A lone phenylalanine, set in a loop just past a helix, marks this site on a type II toxin-antitoxin system HicA family toxin from Deinococcus. Nearby lie aliphatic helix residues and a glycine-rich, acidic tail.

Target: MNRKAKLIAELLAFPTSMDFSDVQRVLEQHGFELRKVSGSHAIFTDGHLTLSIPTISGRVVKRTYLIQIAQALGLGGENE

Starting nanobody (VHH): EVQLVESGGGLVQPGGSLRLSCAASGGTSRIYRMGWFRQAPGKEREFVAAISTRVDITAYADSVKGRFTISADNSKNTAYLQMNSLKPEDTAVYYCAKPNSRGGIDWGQGTLVTVSS

In silico complex, binder last:
Amino acid sequence: MNRKAKLIAELLAFPTSMDFSDVQRVLEQHGFELRKVSGSHAIFTDGHLTLSIPTISGRVVKRTYLIQIAQALGLGGENE
Amino acid sequence: EVQLVESGGGLVQPGGSLRLSCAASGGTSRIYRMGWFRQAPGKEREFVAAISTRVDITAYADSVKGRFTISADNSKNTAYLQMNSLKPEDTAVYYCAKPNSRGGIDWGQGTLVTVSS
């Protein structure tokens, strides 16, 4: 299994949290770039959509935001 | 509002099999991402399996890999969990799960699986 598919499978498992570096990698694999960090939020954009992602001390992203990220990346959800 | 209804639970001997179903109803959109969790008495609810039919990726807890298979029928908004080679430690209430638009998880009512000789 390649790294992209492994990270997506981890995201799909409804984790309580993921390391920010893994979230950043998933986002970059989907065309997003980190534009800045504003307080505890990391700001990503792909040129069309901007995501403001809360972190805990810049290290982890909690489940509620992981669910929203997965939906924004088109991995499936109620409003896909 | 989407409602999740599990079925297929029951009493089975070790080594046996069960097939769980989870039907999602009440929404206007198809559901492309569903999962299963379980909760044994005195334990925290734990992840079992998940599927995204949008990207055809499945995920499993290590404790069930090779024994459990998740599948889905998008046209029926239904997910299935085929449970083979059941062990007493698989005894739990099994819950269907889906993500919601508020960044949370919508849960079904649960279906009890008891594996005992």

Every structure and outcome here is computed, and none is measured. Numbering runs sequentially along each chain, with no antibody scheme.

## Round 1

The pair p.Ser52Met/p.Ser101Leu scores far below the starting design, which remains the parent sequence. Binder Ser52, in CDR2, rests against target Leu12 and hydrogen-bonds to the Leu75 backbone, while CDR3's Ser101 only grazes the target. The variant cannot be placed reliably. Methionine may crowd the serine's niche, though neither mutation is isolated.

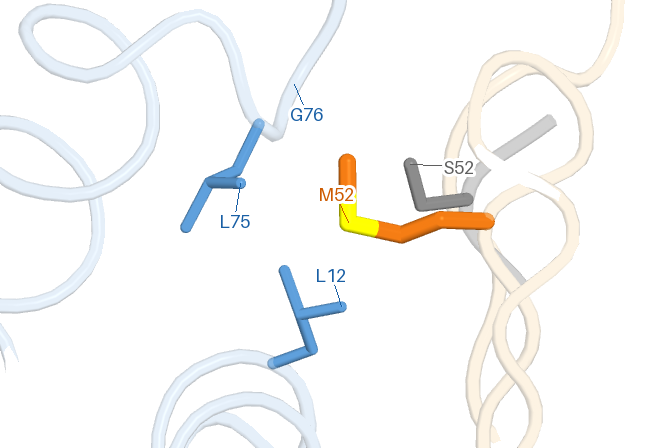
Mutation p.Ser52Met, old side chain gray and new orange, with target Leu12, Leu75 and Gly76 in blue. Dashes in these pictures mark polar contacts in a single prediction; only those that persist from model to model count as bonds in the text.

## Round 2

In CDR1, p.Tyr32Arg is expected to hurt and is dropped. Arginine lies against target Glu80 as tyrosine does, without forming a salt bridge, and binder Ser101 gains contact with target Glu78. These contacts do not explain the decline.

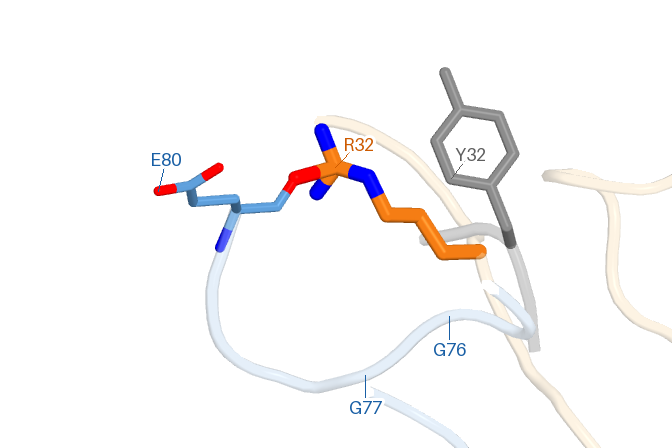
Mutation p.Tyr32Arg beside target Gly76, Gly77 and Glu80.

## Round 3

Together, p.Arg30Ser/p.Arg33Ile/p.Gly104Thr are computed to be strongly unfavorable. In the parent sequence, CDR1's Arg33 hydrogen-bonds to the target's Leu11 backbone and touches Leu12, Phe14 and Gly76; binder Arg30 and Gly104 are peripheral. Isoleucine's side chain cannot donate that bond, a possible reason no dependable complex emerges.

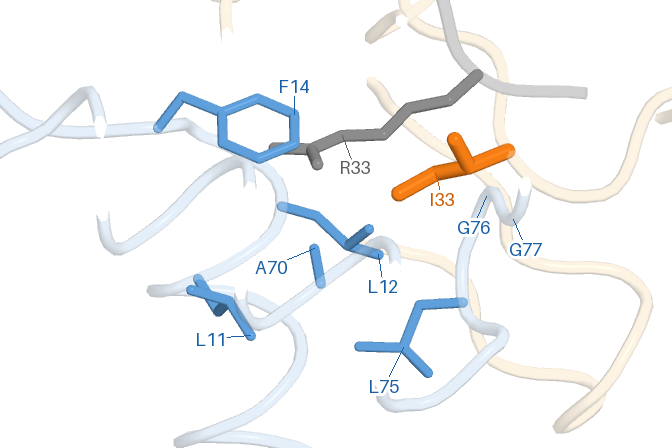
Mutation p.Arg33Ile near target Leu11, Leu12, Phe14 and Gly76.

## Round 4

The variant p.Tyr32Leu/p.Ser52Glu/p.Asn100Tyr scores far below the parent sequence. Its placement is uncertain. Binder Tyr32 loses the ring that meets target Glu80, and Glu52 may bring a charge against nonpolar target Leu12. CDR3's Asn100 has little contact to lose.

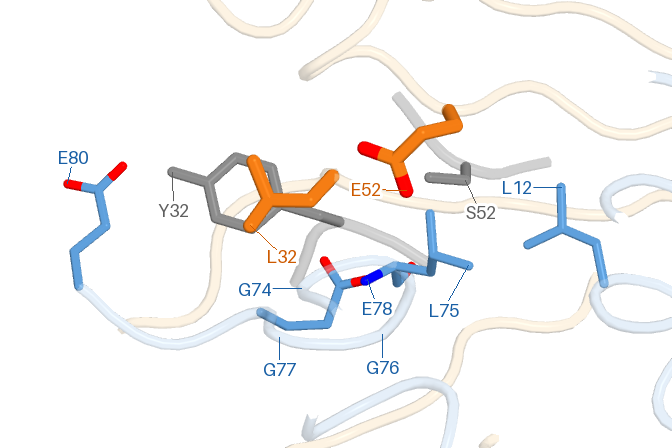
Mutations p.Tyr32Leu/p.Ser52Glu with target Leu12, Leu75 and Glu80.

## Round 5

In CDR3, p.Gly103Tyr is computed to be favorable and enters the parent sequence. The backbone hydrogen bond to target Thr64 persists, while the new side chain lies against Thr64, Ile67, Gln68 and Asn79 and hydrogen-bonds to Asn79. Spanning helix and tail plausibly outweighs losses elsewhere, including binder Tyr32's contact with target Glu80.

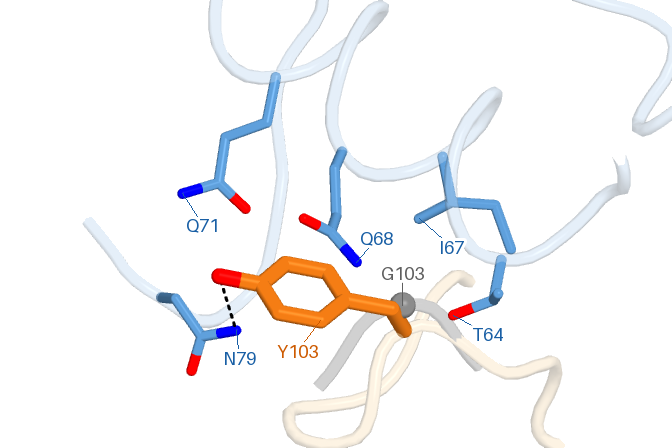
Mutation p.Gly103Tyr among target Thr64, Ile67, Gln68 and Asn79.

## Round 6

Combining p.Arg33Leu/p.Gly35Val/p.Asn100His is expected to hurt greatly. No trustworthy arrangement results. Binder Gly35 and Asn100 hardly reach the target, so losing Arg33's hydrogen bond is a plausible cause, although valine could also crowd target Phe14.

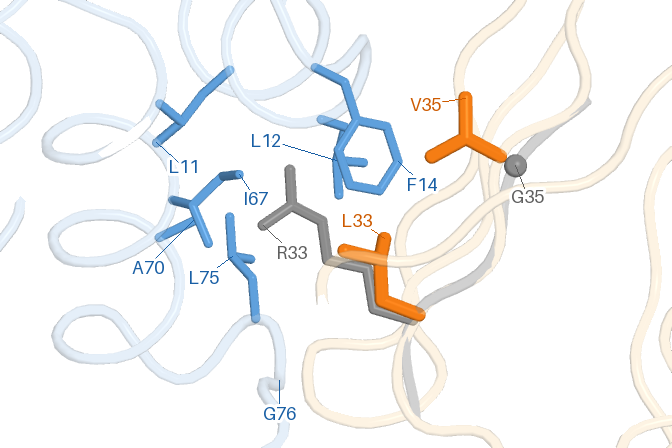
Mutations p.Arg33Leu/p.Gly35Val, overlaid on the earlier pose, near target Leu11, Leu12 and Phe14.

## Round 7

With p.Ser29Arg/p.Arg33Tyr/p.Tyr103Gly, the design scores above the parent sequence and replaces it. In CDR1, Arg29 reaches target Glu78, Asn79 and Glu80 and hydrogen-bonds to the Asn79 backbone, where serine has no lasting contact. Binder Tyr33 still touches target Leu12, Phe14 and Gly76, but bonds to the backbone of Leu12 instead of Leu11. Restoring binder Gly103 gives up the tyrosine's contacts and keeps the bond to target Thr64.

The binder shifts, and its backbone now pairs with the target's tail: Arg30 with Glu78, and Tyr32 and Tyr33 with Gly76. This pairing may offset lost packing, such as framework Phe37 against target Phe14, but no single mutation can take the credit.

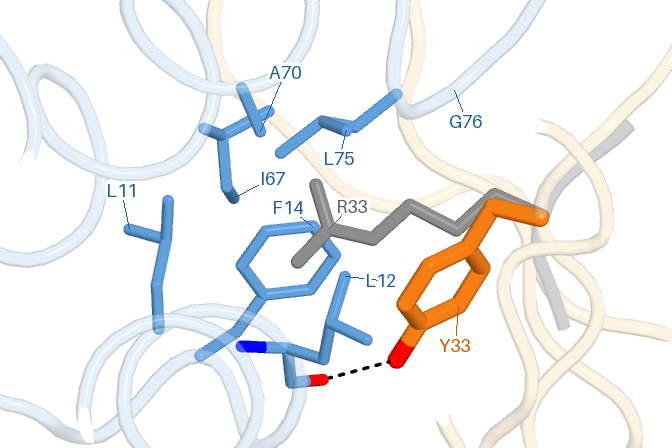
Mutation p.Arg33Tyr with target Leu11, Leu12, Phe14 and Gly76.

## Round 8

The pair p.Arg29Ser/p.Ser52Asn is computed to be highly unfavorable. Binder Asn52 keeps serine's contacts, whereas Ser29 merely brushes target Asn79. Binder Arg30 and Tyr32 lose their earlier backbone bonds, though Tyr32 now pairs with target Gly77 and binder Lys98 forms a salt bridge with target Glu78. Arg29 may therefore hold the tail in register, but a cost from Asn52 cannot be excluded.

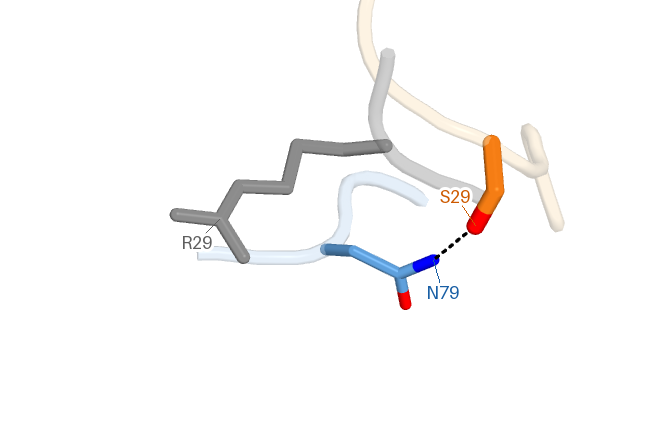
Mutation p.Arg29Ser beside target Asn79, with the old binder overlaid on the new pose.

## Round 9

Introducing p.Tyr33Asn/p.Ile105Val is expected to hurt severely. The binding mode is unresolved. Both side chains shrink, perhaps withdrawing Tyr33's cover from target Leu12 and Phe14 and loosening CDR3 from target Ile67.

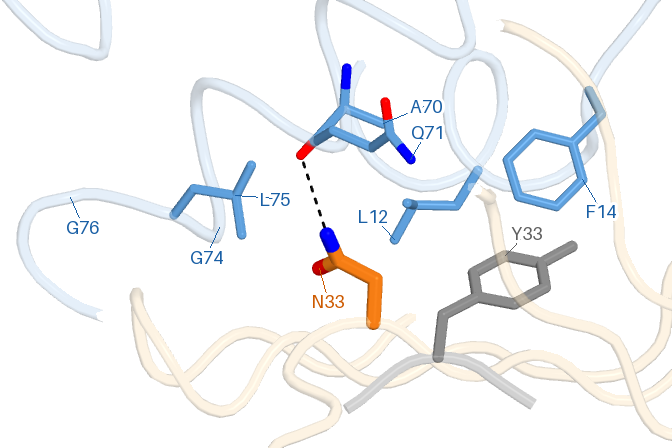
Mutation p.Tyr33Asn near target Leu12, Phe14 and Gly76.

## Round 10

Alone, p.Pro99Thr scores far below the parent sequence. This CDR3 position stays on target Phe14, trades Gln71 for Ile67 and gains a hydrogen bond to the Gly77 backbone. However, binder Arg30 and Tyr32 lose their backbone bonds to the tail, suggesting that proline's rigidity supports that pairing.

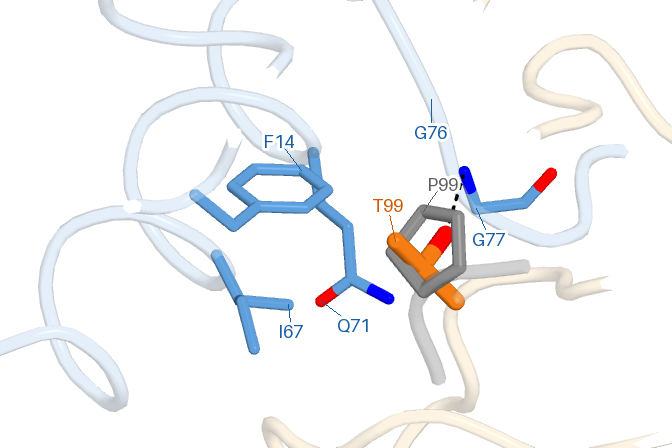
Mutation p.Pro99Thr among target Phe14, Ile67, Gln71 and Gly77.

## Round 11

The mutation p.Ile105Leu is computed to be roughly neutral and is not kept. In CDR3, leucine retains isoleucine's contact with target Ile67 and adds Phe14. Either aliphatic shape seems to suit this nonpolar patch.

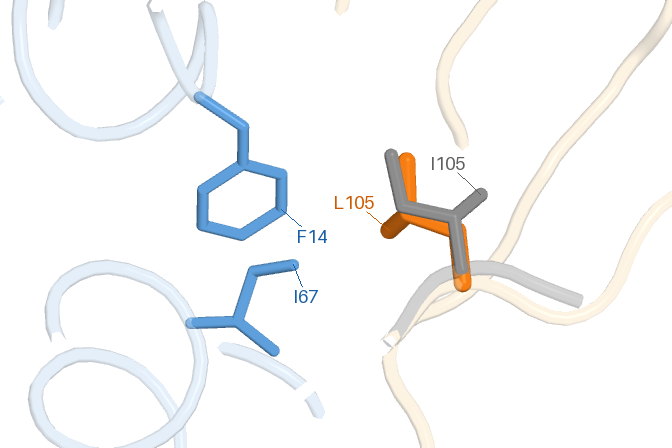
Mutation p.Ile105Leu beside target Phe14 and Ile67.

## Round 12

For p.Tyr33Glu/p.Ser101Arg/p.Gly104Pro, the computed effect is very unfavorable. No reliable interface appears. Binder Glu33 would put a charge where the ring meets target Leu12 and Phe14. Binder Ser101 and Gly104 only skim the target, but proline could distort CDR3.

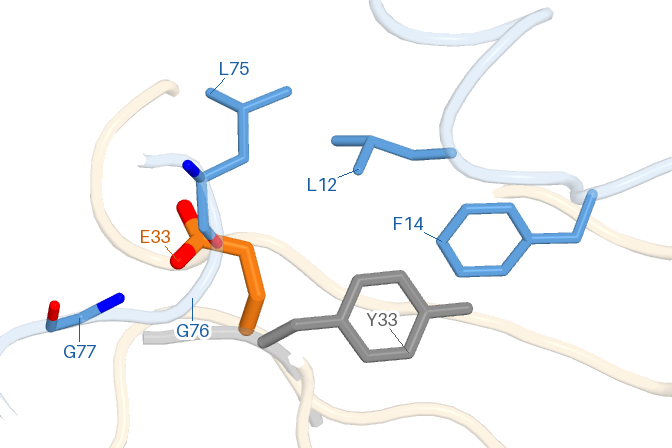
Mutation p.Tyr33Glu with target Leu12, Phe14 and Gly76.

## Round 13

The pair p.Met34Arg/p.Arg54Ser is expected to help and is carried forward. In CDR2, Ser54 exchanges arginine's packing against target Leu75 for a hydrogen bond to the Gly74 backbone, and binder Ala50 regains contact with target Leu12. A short polar residue may fit better here. CDR1 position 34 makes no steady contact before or after, yet could contribute indirectly.

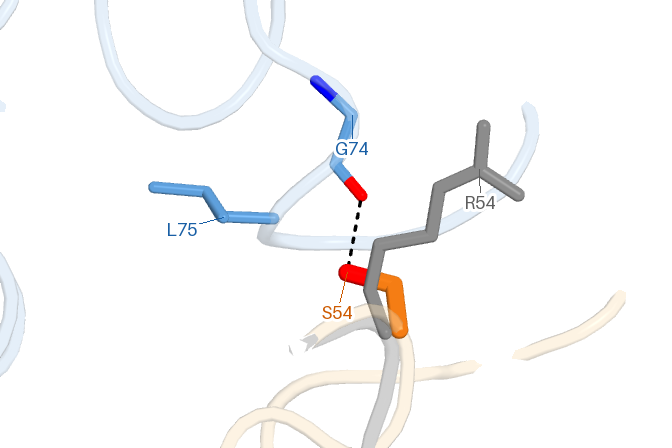
Mutation p.Arg54Ser beside target Gly74 and Leu75.

## Round 14

The variant p.Tyr33Thr/p.Ser52Asp scores far below the new parent sequence. Its contacts cannot be assigned with confidence. Threonine probably covers less of target Leu12 and Phe14 than tyrosine, while aspartate puts a charge in place of the hydroxyl bonded to target Leu75.

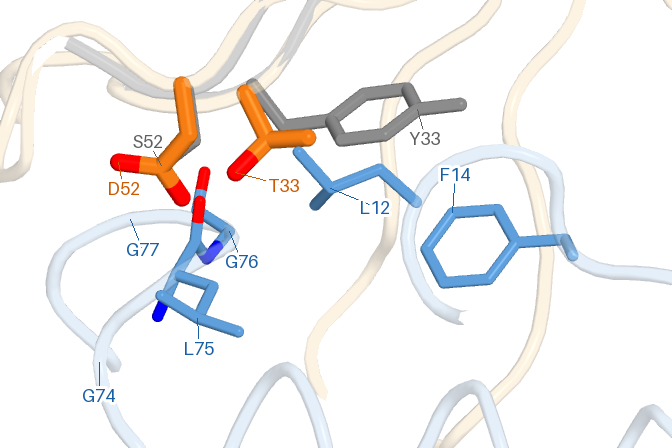
Mutations p.Tyr33Thr/p.Ser52Asp, overlaid on the earlier pose, near target Leu12, Phe14 and Leu75.

## Round 15

Jointly, p.Ile31Thr/p.Tyr33Phe/p.Gly103Met are expected to hurt badly. The model finds no convincing placement. Phenylalanine lacks the hydroxyl that binder Tyr33 offers the target's Leu12 backbone, which may matter. Binder Ile31 is peripheral and position 103 accepts tyrosine in round 5, but their mutations could still contribute.

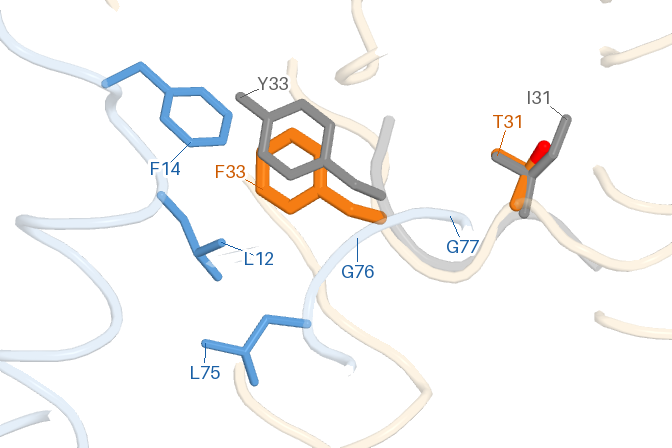
Mutations p.Ile31Thr/p.Tyr33Phe with target Leu12, Phe14, Gly76 and Gly77.

## Round 16

In CDR3, p.Gly104Ser scores about level with the parent sequence, which stands. Serine, like glycine, scarcely meets target Ile67, so its hydroxyl apparently adds little.

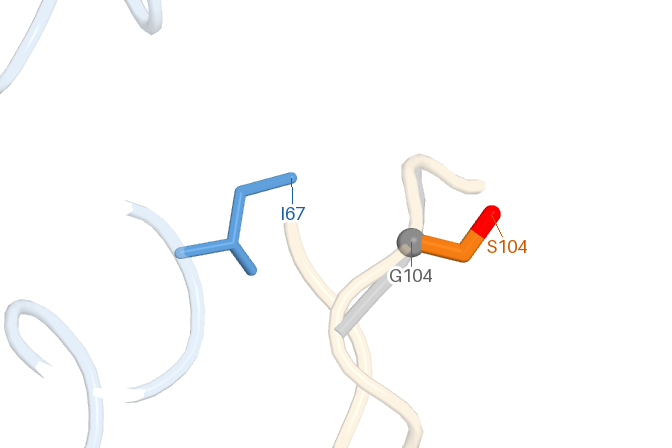
Mutation p.Gly104Ser near target Ile67.

## Final design

The best design comes from round 13, carries p.Ser29Arg/p.Arg33Tyr/p.Met34Arg/p.Arg54Ser and scores far above the start, with a confidently predicted interface.

Final sequence: EVQLVESGGGLVQPGGSLRLSCAASGGTRRIYYRGWFRQAPGKEREFVAAISTSVDITAYADSVKGRFTISADNSKNTAYLQMNSLKPEDTAVYYCAKPNSRGGIDWGQGTLVTVSS

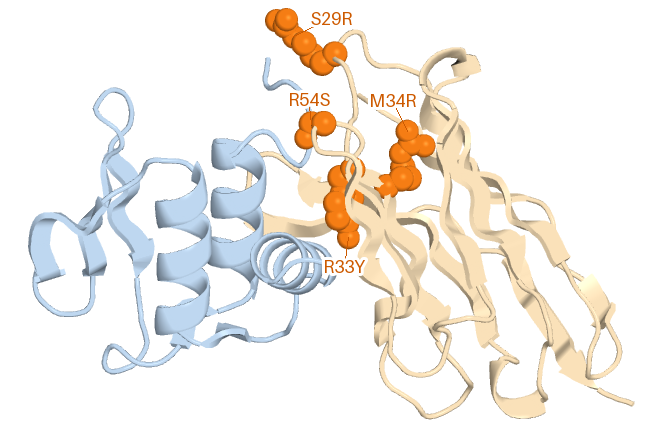
The final complex, target pale blue and binder pale orange, with side chains that differ from the start as orange spheres.

The predictions favor a binder that covers target Leu12 and Phe14 while pairing its CDR1 backbone with the tail. On the binder, that means a long, basic Arg29 by the acidic end, aromatic hydrogen-bonding tyrosines at 32 and 33, small hydroxyl side chains at 52 and 54, and proline at 99. Nonpolar Phe47, Ala50, Val55, Ile57 and Ala59 complete the surface, with isoleucine or leucine at 105. Position 103 bonds to target Thr64 through its backbone, as either glycine or tyrosine.

The predictions disfavor Arg32 and Thr99. They also argue against aliphatic, small or acidic residues at 33, loss of its hydroxyl, and larger or charged residues at 52, although that evidence comes only from combined mutations.